Fitting a Minibinder to Ribosomal Protein uL29

The surface covered by the binder lay mostly along one helix of the target, large ribosomal subunit protein uL29 from the Parcubacteria group. It combined a nonpolar strip with a border of lysines and arginines. The 88-residue minibinder met it chiefly with its second and fourth helices. All structures and binding outcomes here were computed, and none was measured.

Target sequence: MDKKEKQQLDKKSDGDLLKDVQKQRDELWALRRDLAAGKVKNVREIKRHKKSIAHILTLLSWRQKNKHLQES

Starting binder sequence: MSKAEEIEEKFKNAKSPDELILALFEFLDYMDEIDDAEYAEAGSAIVRALAEALRRTSGEMSDEQAKNLFETLDALKEIDAINKAENQ

Each round mutated the current lead, the best design up to that point, which was initially the starting binder. Residues belong to the binder unless labelled as the target's.

The first round introduced Ala75Leu/Asp80His. All told, the variant was predicted to bind more strongly, and it became the current lead. On the fourth helix, Ala75 had touched only target Lys50, whereas leucine also reached target Ile53 and Ala54, plausibly burying more nonpolar surface. Position 80 made no steady contact before or after, although the two mutations were not tested separately.

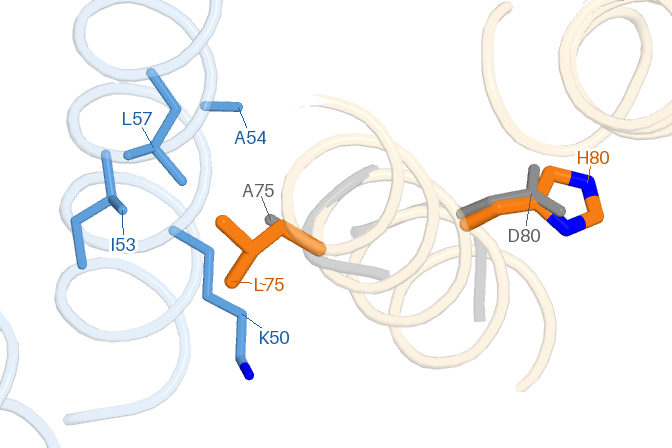
Ala75Leu/Asp80His with target Lys50, Ile53, Ala54 and Leu57, showing old side chains in gray, new ones in orange and target residues in blue. Each close-up shows one of several predicted models, with close polar atoms joined by dashes; the text goes by what most predictions agree on, which may be fewer bonds.

Round two tried Met31Ile/Glu71Pro. Its predicted affinity came out far behind that of the current lead, and no reliable binding arrangement emerged. Met31 had rested against target Lys51, while Glu71 had formed a salt bridge with target Arg25 and touched target Leu57. Proline lacks both that charge and the backbone hydrogen a helix needs, making it a likely contributor.

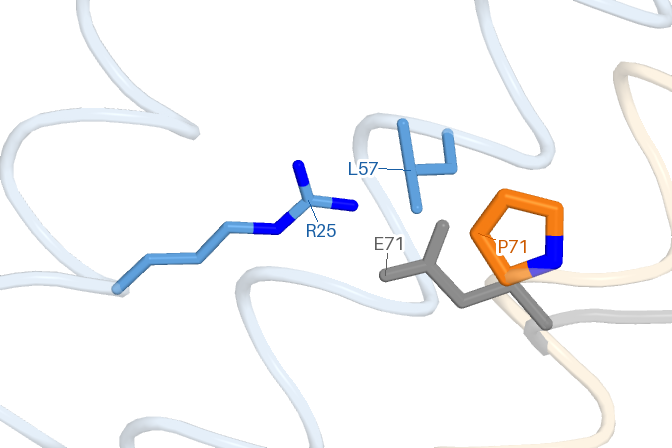
Glu71Pro with target Arg25 and Leu57.

Round three made Leu54Ile/Glu60Tyr/Glu64Thr/Thr72Val. The variant's modelled hold on the target was firmer, and all four mutations were carried forward. Thr72 had contacted target Ala54, and valine, with a methyl in place of the hydroxyl, added target Leu57. That exchange suited a nonpolar patch, but its share of the gain was not isolated. Positions 54 and 60 stayed clear of the target, and position 64 still only grazed target Gln64.

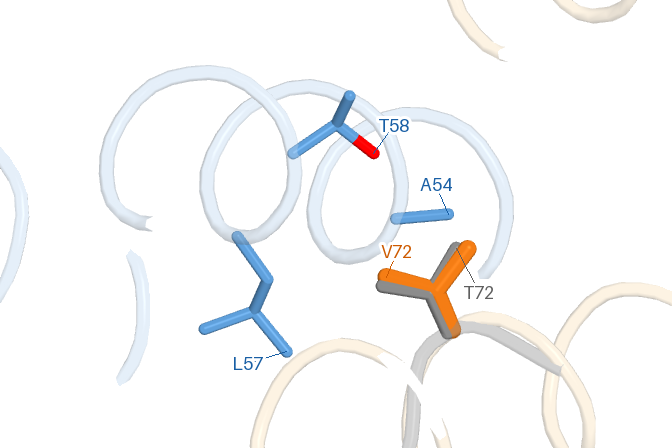
Thr72Val with target Ala54, Leu57 and Thr58.

Following Ile21Leu/Ile79Lys in round four, the complex was predicted to be about equally stable, so the current lead was retained. Leu21, on the second helix, preserved isoleucine's contacts with target Ser61 and Trp62. Ile79 had lain against target Lys47, Lys50 and Lys51, but lysine kept only the first. The contacts did not explain why this loss cost so little.

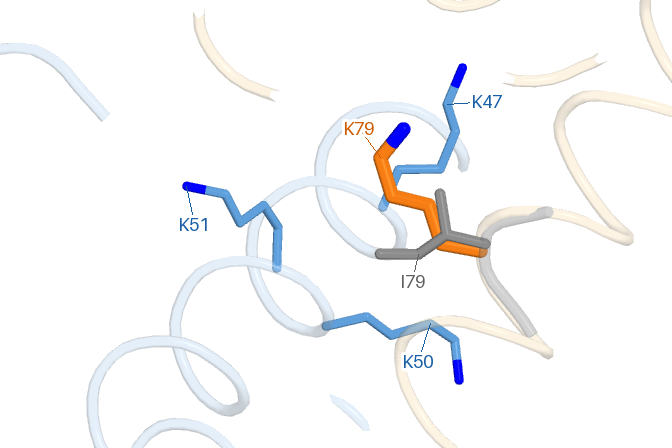
Ile79Lys with target Lys47, Lys50 and Lys51.

Phe25Ala/Leu76Gln, in round five, was likely a setback according to the model. The ring of Phe25 had covered target His55, Thr58, Leu59 and Trp62, while alanine scarcely reached target Thr58. Gln76 largely gave up leucine's contact with target Ala54. Both mutations probably thinned the nonpolar center of the interface.

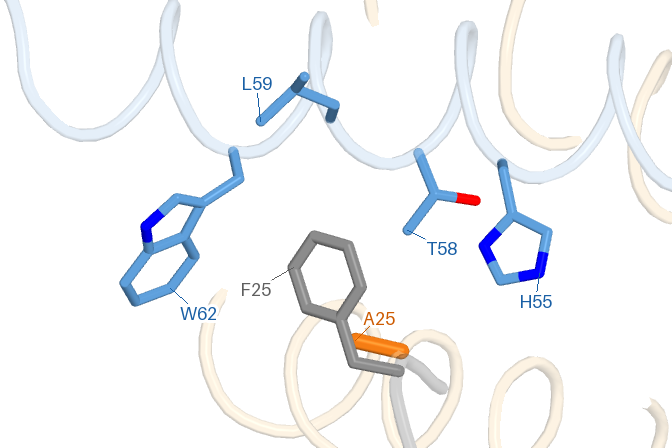
Phe25Ala with target His55, Thr58, Leu59 and Trp62.

In round six, the computation placed Asp18Glu/Ile21Thr/Asp32Glu/Glu86Lys far below the current lead. Positions 18 and 21 left target Trp62 for the region of target Ala36, suggesting a displaced binder. Asp32 had bridged target Lys6 and Lys51 and hydrogen-bonded to the backbone of target Met1, but the longer glutamate paired with target Lys50 instead. Reversing the charge at position 86 removed a salt bridge to target Lys47.

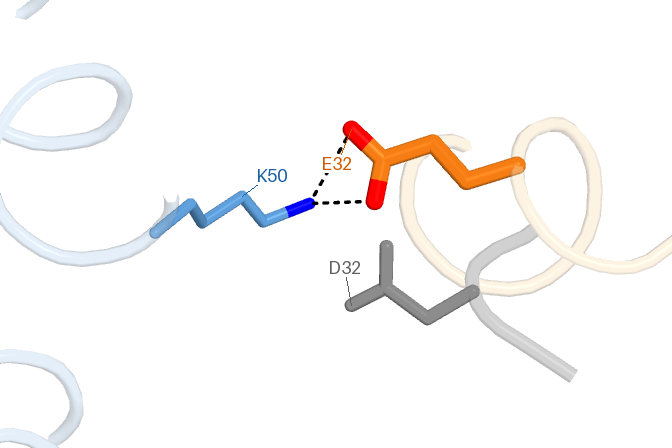
Asp32Glu with target Lys50, the old binder superimposed on the new pose.

Round seven combined Ile21His/Phe25Leu/Asp32Gln/Asp36Gln. Overall, the variant was predicted to bind far more weakly, and the model could not place it with confidence. The glutamines removed charges that had paired with target Lys6, Lys47 and Lys51, while the other mutations altered two nonpolar neighbors of target Trp62. No single cause could be separated.

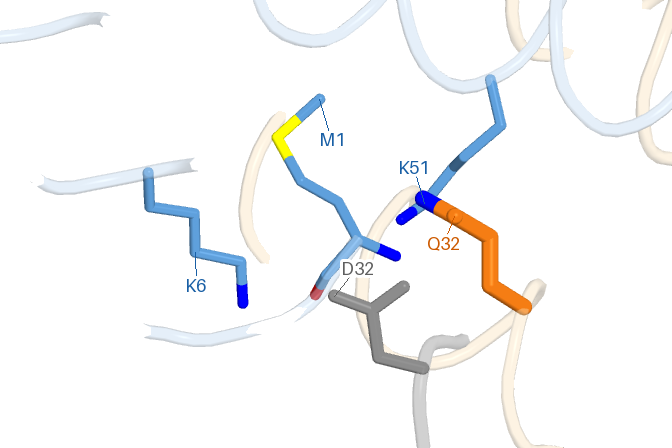
Asp32Gln with target Met1, Lys6 and Lys51, the variant superimposed on the earlier design's pose.

The computed affinity of Leu69Thr/Ile82Glu, in round eight, fell behind that of the current lead. Thr69 replaced packing against target Ser61 with a hydrogen bond, and Glu82 exchanged packing against target Lys47 for a salt bridge to target Lys50. Meanwhile, Leu28 and Asp32 lost their links to target Lys51. The new polar bonds apparently did not repay these losses.

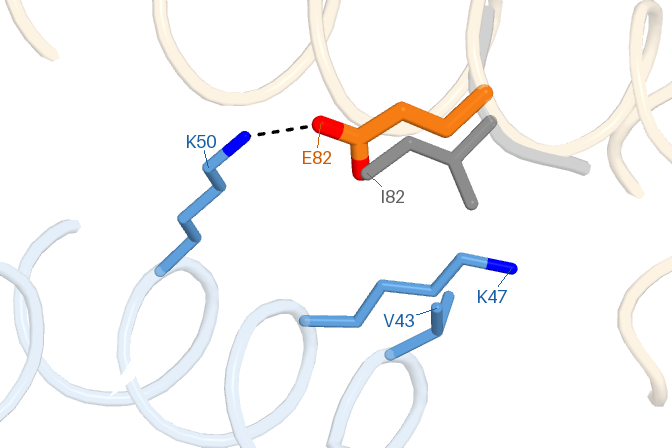
Ile82Glu with target Val43, Lys47 and Lys50.

With Leu22Lys/Lys84Val in round nine, the predicted hold was neither firmer nor looser, and the current lead stood. Lys22 gave up leucine's contact with target Trp62, and position 84 remained off the interface. Leu22 thus seemed dispensable, perhaps because Asp18, Ile21 and Phe25 also covered that tryptophan.

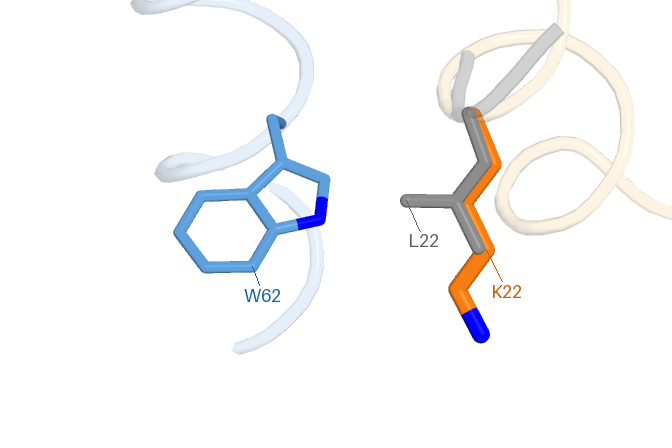
Leu22Lys with target Trp62.

After Asp29Gln/Ile79Asp in round ten, the modelled complex was much less stable. Gln29 reduced a salt bridge with target Lys6 to a hydrogen bond. Asp79 hardly touched the three target lysines that isoleucine had lain against. Although opposite in charge to them, aspartate was probably too short and polar to cover their hydrocarbon stems.

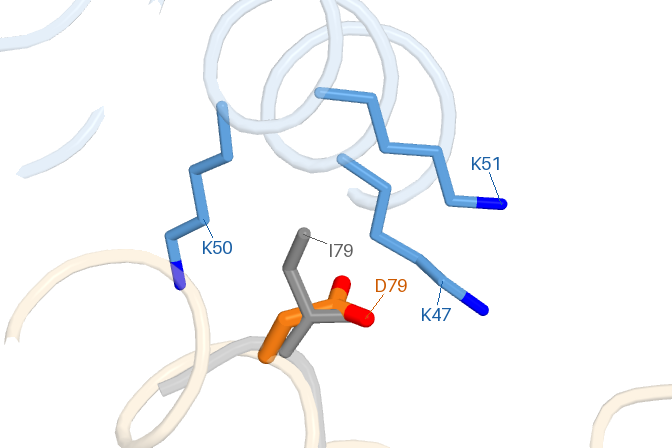
Ile79Asp with target Lys47, Lys50 and Lys51.

Phe25Leu/Thr64Ile/Glu71Pro/Glu86Ile, in round eleven, was predicted to be a major setback. Of the ring's four partners, Leu25 retained only target Thr58. Pro71 and Ile86 lost the salt bridges to target Arg25 and Lys47, respectively. Ile64 sat more closely against target Gln64, evidently without compensating.

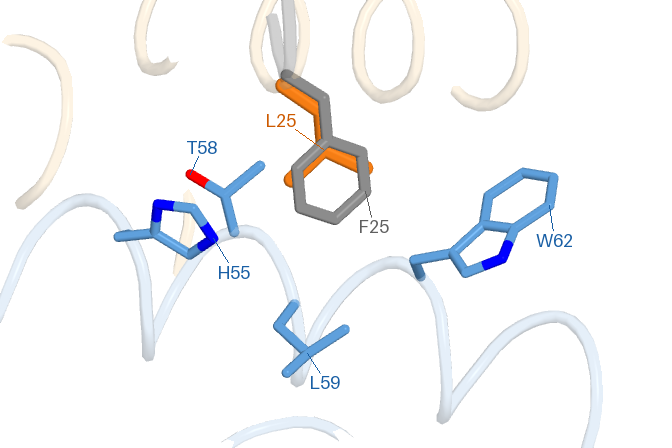
Phe25Leu with target His55, Thr58, Leu59 and Trp62.

In round twelve, Asp18Val/Glu71Tyr ranked far below the current lead in predicted binding. The salt bridges from these positions to target Lys65 and Arg25 disappeared. Val18 lay instead on target Ala36, and Tyr71 touched target Val43 and hydrogen-bonded to its backbone. Such distant partners suggested that the original charge pairs had helped to position the binder.

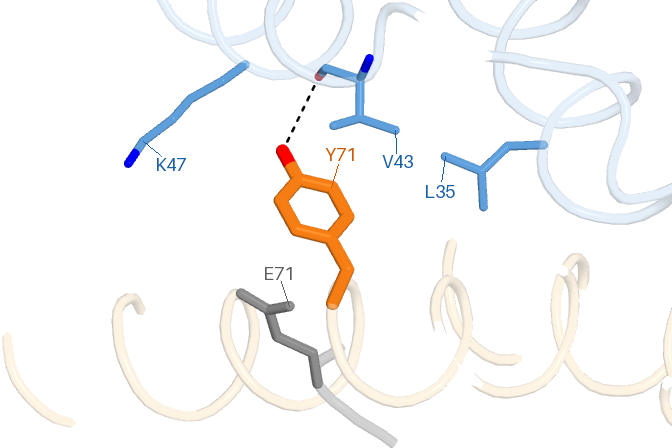
Glu71Tyr with target Leu35, Val43 and Lys47, the old binder superimposed on the new pose.

Round thirteen tested Thr64Val/Val72Thr/His80Asn/Ile82Leu. On balance, the variant was expected to bind more weakly. Restoring Thr72 lost the contact with target Leu57, consistent with a preference for valine there, and Leu76 slipped off target Ala54. Val64 gained packing against target Gln64, Leu82 still touched target Lys47, and position 80 remained without a partner.

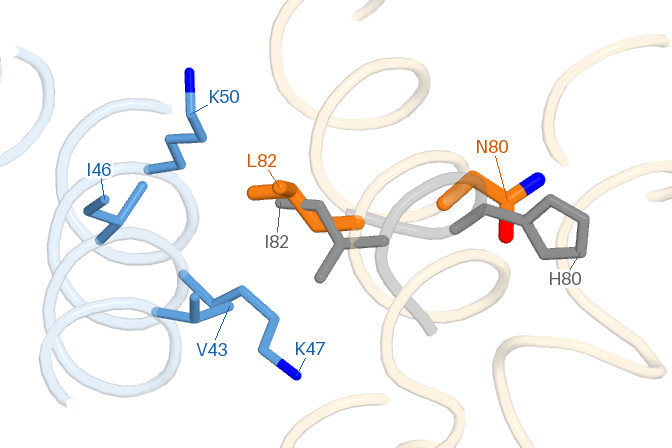
Ile82Leu and His80Asn with target Val43, Ile46, Lys47 and Lys50.

For Asp18Met/Glu71Asp, in round fourteen, the predicted affinity came out far behind. The binder adopted a different pose, with Met18 on target Ala36 and Asp71 on target Val43, and both original salt bridges were gone. Keeping the charge at position 71 was therefore not enough, at least with a shorter side chain and without Asp18.

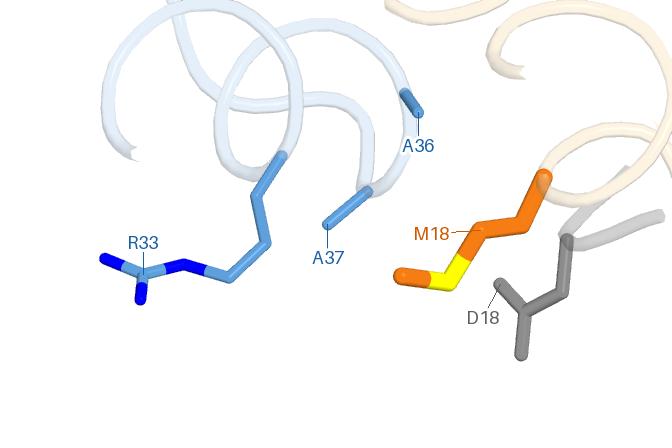
Asp18Met with target Arg33, Ala36 and Ala37, the old binder superimposed on the new pose.

Round fifteen brought Leu28Thr/Ile79Met, and the computed hold was looser than that of the current lead. Leu28 had spanned target Lys51, Ala54, His55 and Thr58, but the smaller threonine merely brushed target Lys6 and His55, probably leaving the center underfilled. Met79 kept target Lys50 and Lys51 while losing target Lys47.

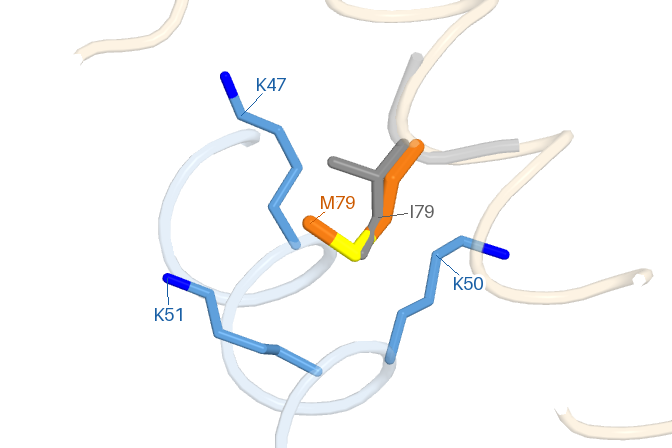
Ile79Met with target Lys47, Lys50 and Lys51.

Following Leu28Met/Leu75Ile/Ile82Met/Glu86Asp in round sixteen, the complex was predicted to be less stable. Ile75 and Asp86 kept their predecessors' partners, and Met82 added target Lys50. Met28, however, lost both the packing and the backbone hydrogen bond to target Lys51, and Asp32 lost its salt bridge to that lysine. Leucine's branched shape may have fitted this spot better.

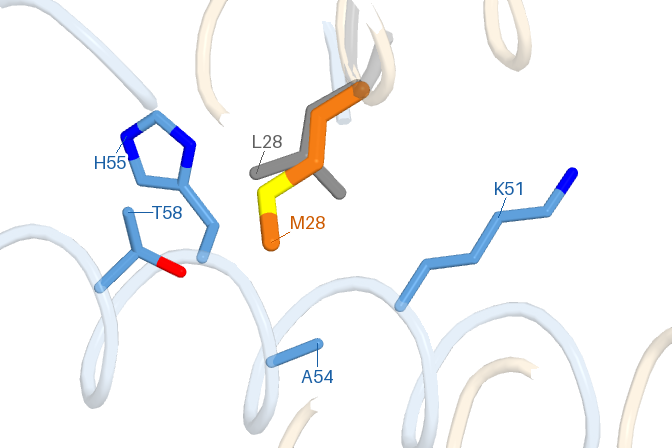
Leu28Met with target Lys51, Ala54, His55 and Thr58.

Asp32Ser/Ile79Arg, in round seventeen, was likely a severe setback by the model's estimate, and no dependable pose was found. Serine could not reproduce aspartate's salt bridges to target Lys6 and Lys51. Arginine put a bulky positive group among target lysines, but since Lys79 had been tolerated, charge repulsion alone was an unconvincing explanation.

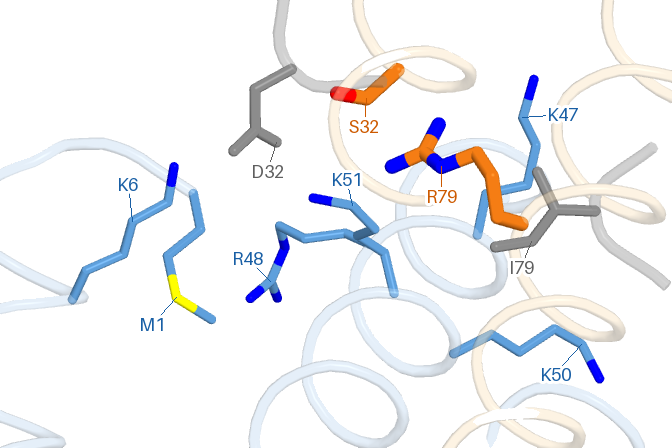
Asp32Ser/Ile79Arg with target Met1, Lys6, Lys47, Lys50 and Lys51, the variant superimposed on the earlier design's pose.

In round eighteen, the prediction placed Ile21Thr/Asp36Thr/Glu78Gly/Glu86Phe far below the current lead, with its position on the target uncertain. Asp36 and Glu86 had paired with target Lys47, and Glu78 with target Arg32 and Lys50. Removing three acids probably weakened the attraction to this basic surface, while Thr21 offered less nonpolar bulk to target Trp62.

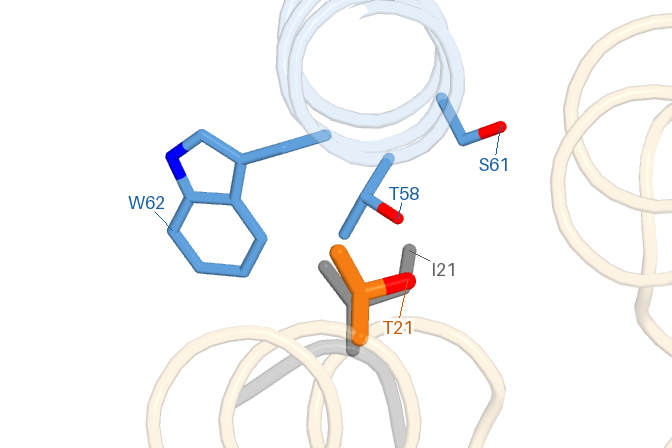
Ile21Thr with target Thr58, Ser61 and Trp62, the variant superimposed on the earlier design's pose.

The best design was thus that of round three, carrying Leu54Ile/Glu60Tyr/Glu64Thr/Thr72Val/Ala75Leu/Asp80His. It was predicted to bind far better than the starting binder, through a confidently modelled interface.

Final binder sequence: MSKAEEIEEKFKNAKSPDELILALFEFLDYMDEIDDAEYAEAGSAIVRALAEAIRRTSGYMSDTQAKNLFEVLDLLKEIHAINKAENQ

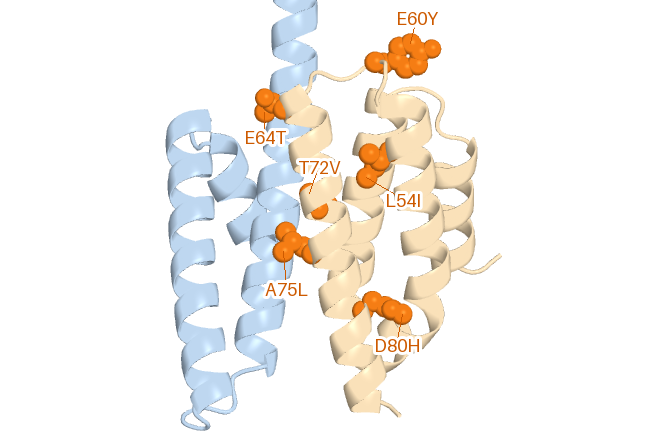
The final complex, with the target pale blue, the binder pale orange and side chains that differ from the start as orange spheres.

The predictions favored a well-filled nonpolar center, with the caveat that mutations were always tested in groups. This meant an aromatic ring at position 25, leucine at 28, and isoleucine or leucine at 21, covering the target from Lys51 to Trp62. On the fourth helix, Val72, Leu75 and Leu76 suited the patch formed by target Ile53, Ala54 and Leu57. Ile79 and Ile82 lay against target lysines, although lysine was tolerated at 79, as it was at 22.

Around that center, the predictions favored acids facing the target's basic residues: Asp18 for Lys65, Asp29 for Lys6, Asp32 for Lys6 and Lys51, Glu71 for Arg25, Glu78 for Arg32 and Lys50, and Asp36 and Glu86 for Lys47. Every variant that altered Asp18, Asp32 or Glu71 was predicted to bind far more weakly, even when the charge was kept. The changes to avoid, by these predictions, were removing or resizing those acids, shrinking the central side chains, placing proline in the fourth helix, and trading nonpolar packing for new polar bonds.